A nanobody against a YafO family toxin

The starting design was a 119-residue nanobody (VHH) modelled against a type II toxin-antitoxin system YafO family toxin from Stutzerimonas. Residues are numbered sequentially along each chain, not by an antibody scheme.

Target: MPAVVISRSLRAALTDEPAKDLAAEFRDYKSGALSFGGTFGRDKRFSWPSEAVSHELWHVHLEDEAAIPTWDRLTANFHLRNYTQDNYTSDTMLVYGRLWAAYKAPFLLHSILSPNGHAMMEDGTGMRALAYEYCAEVDAYRREMPGGGWILVE

Starting design: EVQLQESGGGLVQAGGSLRLSCAASGRTLSIFPMGWFRQAPGKEREFVAEIGRHGLSAYYADSVKGRFTISRDNAKNTVYLQMNSLKPEDTAVYYCAAFTPQGPGADYWGQGTQVTVSS

Folding the sequences together gives this model.
């Protein structure tokens, strides 16, 4: 399984232990060890702006307080399912990507869009800045990895 | 990996009550929707009840609605089935299950506990 790296900005926002926990859950989710409908719901590649598309950024919905009743109801019908992963929506999103264009490349968890994630995604200026910040984080990781002290979960 | 162990089964007279428990080890149950199923001799395993991971929503088979209540205590890593107004038709081995929607063999099952309702 690819490793999961926490960006410096996300680490600062969450502090170290919550960041490590999120990274471990994300790794387990991507490996199939954890199901969608828990922490992680709808998971999509950005379709715009062009900067987010060209850097292959993704957003995955997180179970925030407002989402709990709906996600609980959806998962309580799991074996009788009329639902897909796309039904698990919230207004809190984790923005992430891969460190380079390869199947085995580590994931970089970049930032959380909250509490109005959908509105934040519609802000083109904000999303372009986020995409450039993501690229700066990727460059910093590549430069510093041997001695960088980055949070990494394998 | 999750290991599930049911308990609380036994022999009870019709009209009586039992409370089944399902304790988990290996992983916390709070990450799984949970359910109860039962299998009577010579019959296929059938759905009894299901509960979401937070315990806010529950669903029941028509044959048990109003008599059975599924619940969970995530702090104790345990799921319960309160069975009231028991009937001889409720006689079965009762199984606890933790559900995952992905991959072959995604569901985890306990070994079962026998419930026998005498008339």
């Amino acid at each position: 399984m690819p490793a999961v790296v926490i960006s410096r900005s996300l680490r600062a926002a969450l502090t170290d232990e919550p960041a490590k926990d999120l990274a471990a859950e994300f790794r387990d989710y991507k490996s199939g060890a954890l199901s969608f409908g828990g922490t992680f719901g709808r998971d999509k590649r950005f379709s715009w702006p062009s900067e987010a598309v060209s850097h292959e950024l993704w957003h995955v919905h997180l179970e925030d307080e407002a989402a709990i009743p709906t996600w609980d109801r959806l998962t309580a019908n799991f074996h009788l399912r009329n639902y897909t992963q796309d039904n698990y929506t919230s207004d809190t999103m984790l923005v992430y990507g891969r460190l380079w264009a390869a199947y085995k490349a580590p994931f970089l968890l970049h930032s959380i869009l909250s509490p109005n994630g959908h509105a934040m995604m519609e802000d083109g200026t904000g999303m372009r800045a986020l995409a450039y910040e993501y690229c700066a984080e990727v460059d910093a990781y590549r430069r510093e990895m041997p001695g960088g002290g980055w949070i990494l979960v394998e | 990996e999750v290991q599930l162990q049911e308990s609380g089964g036994g022999l009870v007279q019709a009209g009586g009550s039992l409370r089944l428990s399902c304790a988990a080890s290996g992983r916390t149950l709070s990450i799984f929707p949970m359910g109860w199923f039962r299998q009577a001799p010579g019959k296929e395993r059938e759905f009894v009840a299901e509960i979401g991971r937070h315990g806010l929503s529950a669903y029941y088979a028509d044959s048990v609605k109003g008599r059975f209540t599924i619940s969970r205590d995530n702090a104790k890593n345990t799921v319960y089935l309160q069975m009231n107004s028991l009937k001889p038709e409720d006689t079965a081995v009762y199984y606890c299950a933790a559900f995952t929607p992905q991959g072959p063999g995604a569901d985890y099952w306990g070994q079962g506990t026998q419930v026998t309702v005498s008339s």

CDR2 lay along a helical part of the target, with binder residues R53, H54, L56 and S57 hydrogen bonding to target D72 through their backbones. Binder P33 and P101 rested against target F78, and framework residue F47 against target H79. CDR1 and CDR3 also reached a target loop around L34 to F36. Every structure and outcome here came from computer prediction, with nothing measured at the bench.

Trial 1 was G52L, at a CDR2 glycine that grazed target D72, T75 and A76. Predicted affinity fell. The variant had no reliable placement on the target, probably because a leucine did not fit where the loop ran so close to the helix.

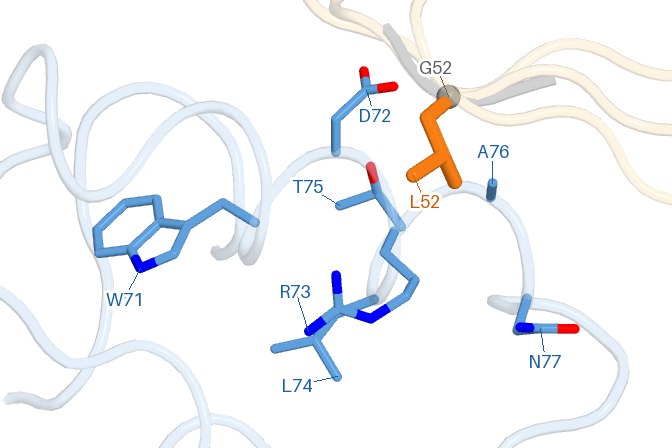
G52L laid onto the earlier pose near target D72, T75 and A76, with the old side chain gray, the new one orange and target residues blue. The close-ups each come from a single predicted structure, whose polar contacts are dashed; the text counts only contacts that most of the models share.

Trial 2, G55E, replaced another CDR2 glycine, which lightly touched target D72. The modelled interaction got weaker, and the pose became uncertain. Glutamate may have repelled the aspartate, or the turn may have needed glycine's backbone freedom.

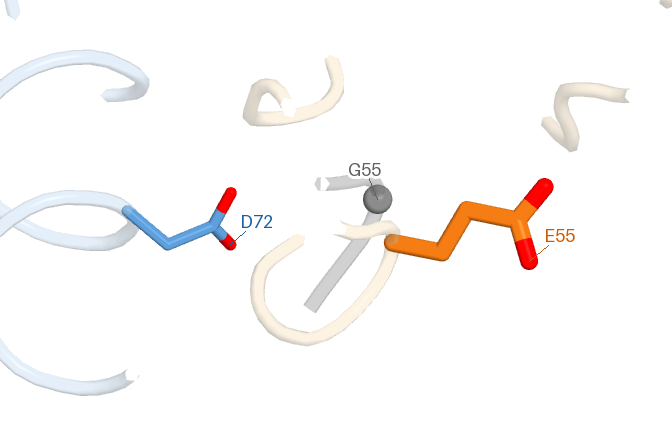
G55E beside target D72.

Trial 3 made G52Y, again at the glycine skimming target D72, T75 and A76. The result was a predicted loss. No dependable pose emerged, suggesting that an aromatic ring was also too bulky here.

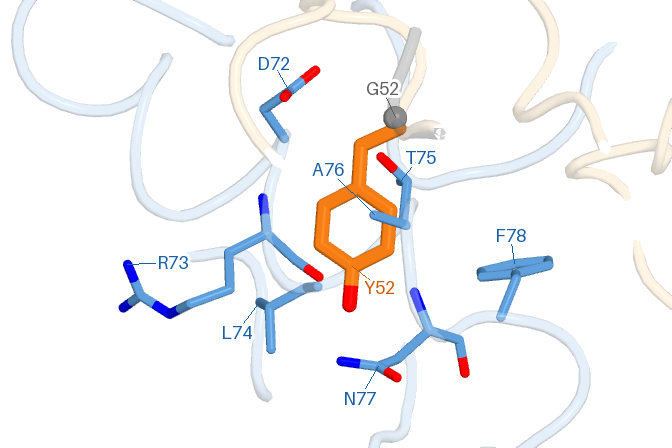
G52Y laid onto the earlier pose, beside target residues D72 to F78.

Trial 4 was Y59S in CDR2, where the tyrosine lay against target A76 and N77 and hydrogen bonded to N77. Predicted affinity rose, making this the running best. The serine hydrogen bonded to the backbone of target A76, and binder E50 gained contact with target F78. A short polar side chain may have let this strand settle closer to the helix.

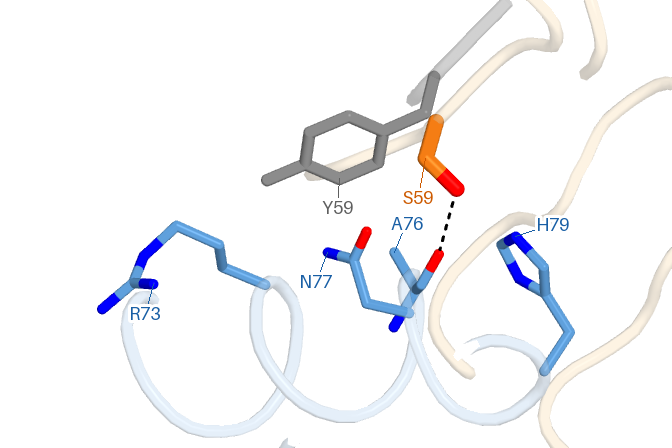
Y59S with target R73, A76, N77 and H79.

Trial 5 combined R27S/L56F. In the running best, R27 of CDR1 only brushed target A33 and L34, while L56 of CDR2 leaned on target D72 and made a backbone hydrogen bond to it. The modelled interaction got much weaker. With no trustworthy pose and both mutations made at once, the loss could not be assigned to either.

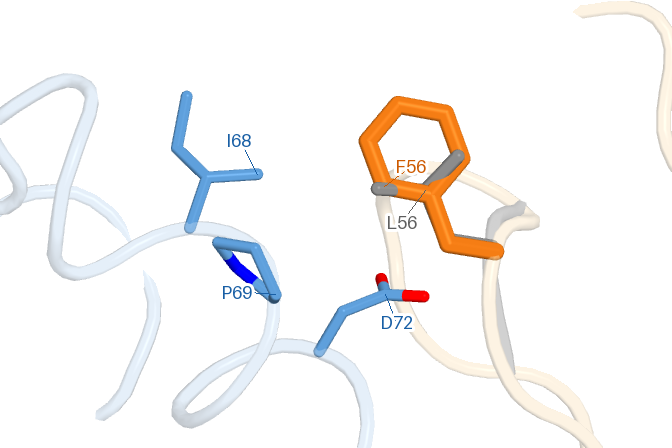
The L56F mutation of the pair, near target I68, P69 and D72.

Trial 6 tried L56I at the same leucine against target D72. Predicted affinity was essentially unchanged, and leucine was retained. Isoleucine preserved both the packing and the backbone bond, as might be expected of a similarly sized aliphatic residue.

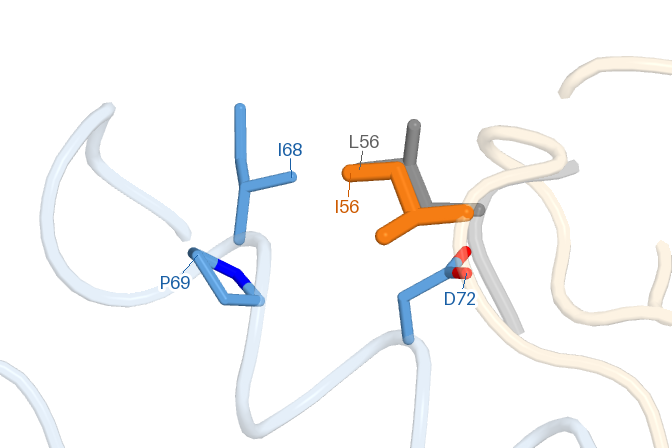
L56I near target I68, P69 and D72.

In trial 7, A58F replaced a CDR2 alanine in marginal contact with target A76. A large predicted loss followed. The binder could not be placed with confidence; the ring may have crowded the helix or distorted CDR2.

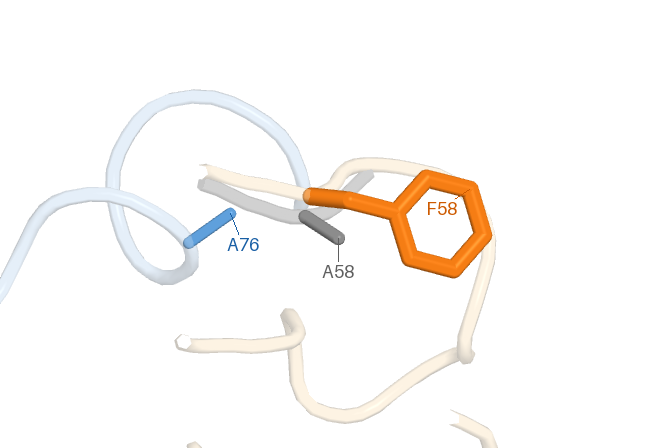
A58F beside target A76.

Trial 8 was I51L, at a CDR2 residue that just reached target A76. The modelled interaction held level, so the running best stood. Leucine made the same faint contact, suggesting that this side chain contributed little directly. Binder R27 gained a hydrogen bond to the backbone of target A33 and binder F99 settled against target F78, without net benefit.

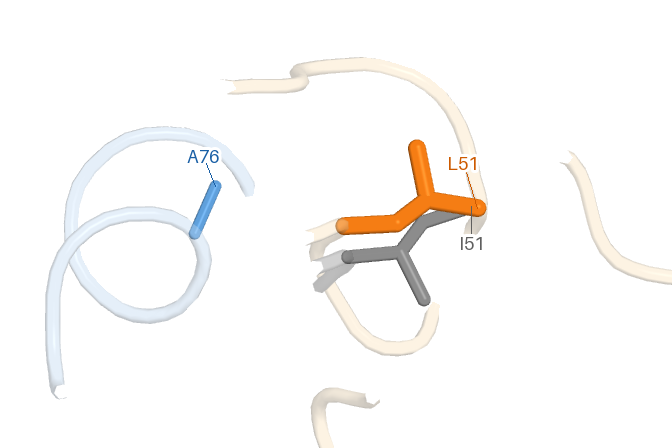
I51L beside target A76.

Trial 9 made A58R at the alanine bordering target A76. Predicted affinity fell sharply. The pose was again unreliable, and since arginine and phenylalanine differ so much in chemistry, size was the likelier common problem.

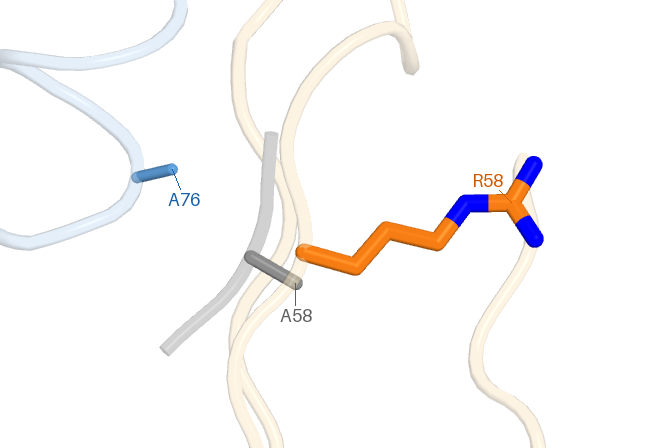
A58R beside target A76.

Trial 10 paired P33G/F99H. P33 of CDR1 sat against target T75 and F78, while F99 of CDR3 only grazed F78. The pair gave a predicted gain and became the running best. G33 kept just a faint contact with target T75, and H99 now packed against target F78. Removing the proline ring may have made room for the histidine, but neither mutation was tested alone.

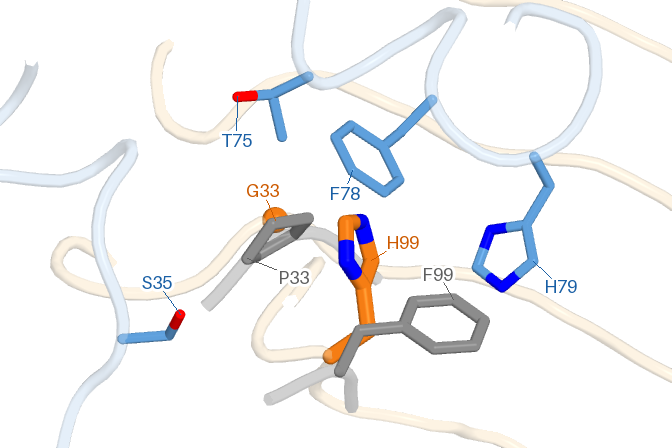
P33G/F99H with target S35, T75, F78 and H79.

Trial 11, S59F, replaced the serine bonded to the backbone of target A76. The modelled interaction weakened. Phenylalanine, lacking a hydroxyl, only brushed target A76 and H79, and binder R53 lost a hydrogen bond to the backbone of target G38. As in the comparison with tyrosine, a small polar residue seemed to fit better than a ring.

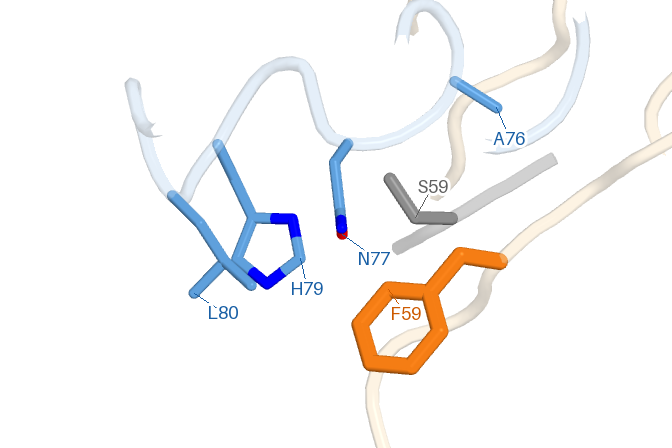
S59F with target A76, N77, H79 and L80.

Trial 12 was G52R, at the glycine close to target D72, T75 and A76. The predicted loss was large, and no credible pose remained. Arginine could in principle pair with the aspartate, but together with leucine and tyrosine it pointed to a lack of space.

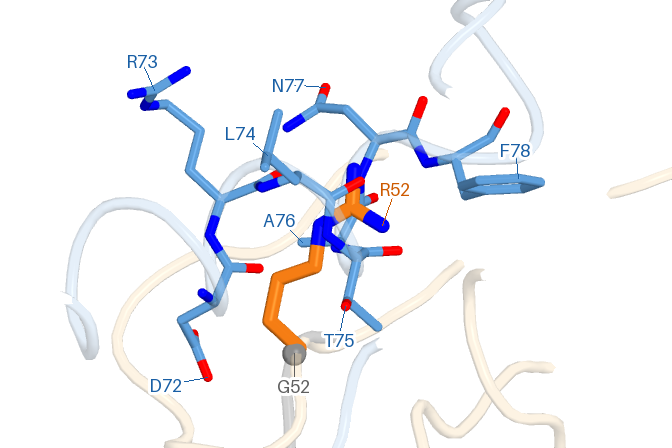
G52R laid onto the earlier pose, beside target residues D72 to F78.

Trial 13 made R27Y. In the current running best, this arginine formed a salt bridge with target D28 and lay against target L34. Predicted affinity dropped. Tyrosine made only slight contact with target A33, and the bond from binder R53 to the backbone of target G38 disappeared. Losing the charge pair was a plausible cause, although that bridge had not appeared in every model containing R27.

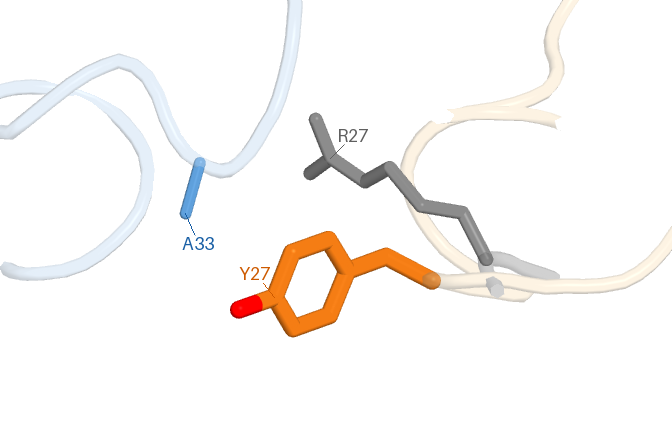
R27Y near target A33, with the old binder laid onto the new pose.

Trial 14 tested L56F alone, at the leucine resting on target D72. The modelled interaction got weaker. Phenylalanine kept the backbone bond but packed against target I68 instead of D72, so the ring apparently fitted less well than leucine or isoleucine. It may also have contributed to the loss in trial 5, on a different background.

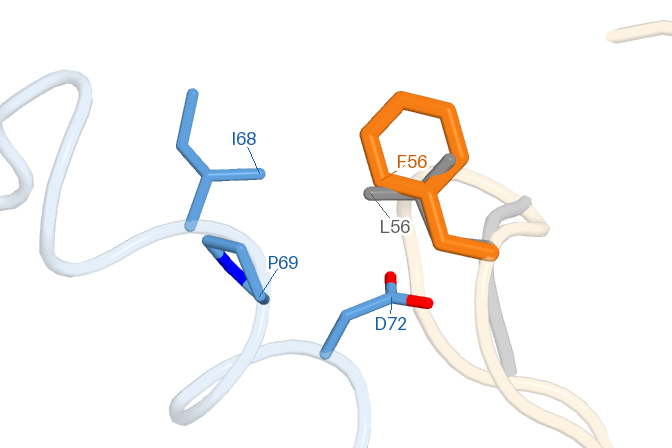
L56F near target I68, P69 and D72.

Trial 15 was E50M in CDR2. The glutamate lay against target A76 and H79, hydrogen bonding to the H79 side chain and to the backbones of F78 and H79. Predicted affinity rose, and the variant became the running best. Methionine kept only the packing against target A76. Burying a carboxylate costs favorable contact with water, and the hydrogen bonds may not have repaid that cost.

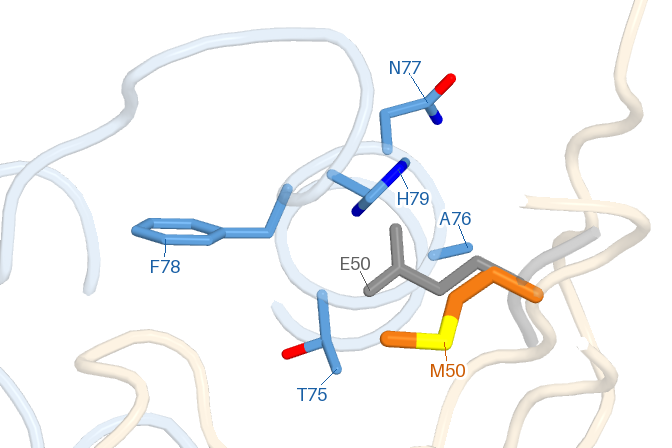
E50M with target residues T75 to H79.

Trial 16, A106G, changed a CDR3 alanine that skimmed target G32. This brought a predicted gain and was carried forward. The glycine had no persistent target contact, but binder H99 regained packing against target F78, which had lapsed in the preceding running best. Extra loop flexibility may have helped, though the contacts did not establish a cause.

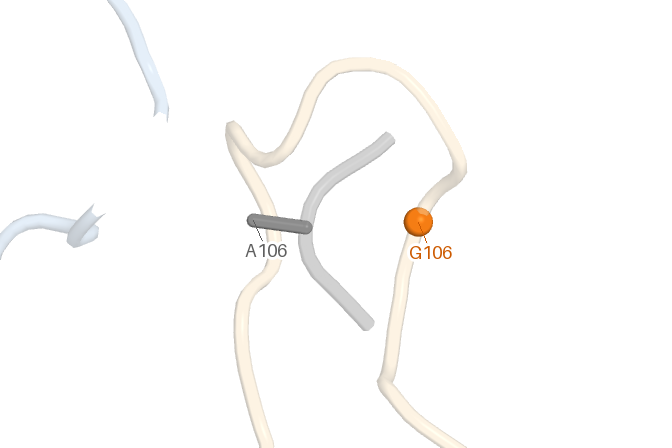
A106G with the old binder laid onto the new pose, and no target residue close enough to be drawn.

The best design overall was that of trial 16, carrying P33G/E50M/Y59S/F99H/A106G. Its predicted affinity was far above that of the start, and its interface was modelled with confidence.

Final design: EVQLQESGGGLVQAGGSLRLSCAASGRTLSIFGMGWFRQAPGKEREFVAMIGRHGLSASYADSVKGRFTISRDNAKNTVYLQMNSLKPEDTAVYYCAAHTPQGPGGDYWGQGTQVTVSS

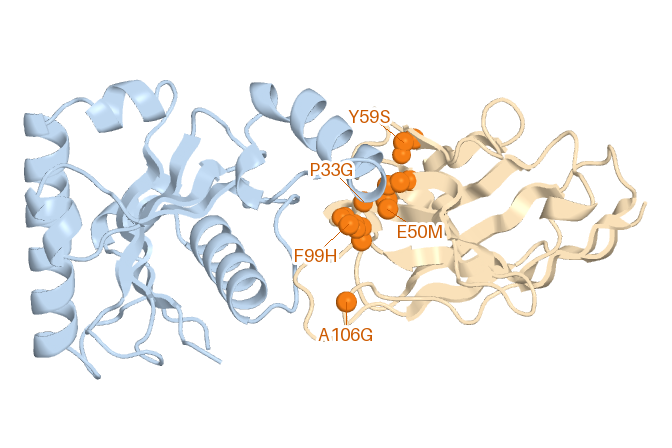
The final complex, with the target pale blue, the binder pale orange and the side chains that differ from the start as orange spheres.

The predictions favored a binder that held CDR2 close to the target's helical surface. Binder R53, H54, L56 and S57 made backbone bonds to target D72, while R53 formed a salt bridge and H54 a hydrogen bond with target E63. Around these, the models preferred glycine at binder positions 52 and 55, alanine at 58, leucine or isoleucine at 56, a small hydroxyl-bearing residue at 59, and uncharged methionine over glutamate at 50.

Target F78 and H79 were met by ring-shaped side chains, from binder H99, P101, F37 and F47, with H99 favored in combination with G33. The target loop from G32 to F36 was covered by CDR1 and CDR3, where the predictions preferred arginine at binder position 27, near target D28, and glycine at 106. They disfavored bulky side chains at binder positions 52 and 58, glutamate at 55, and aromatic rings at 27, 56 and 59.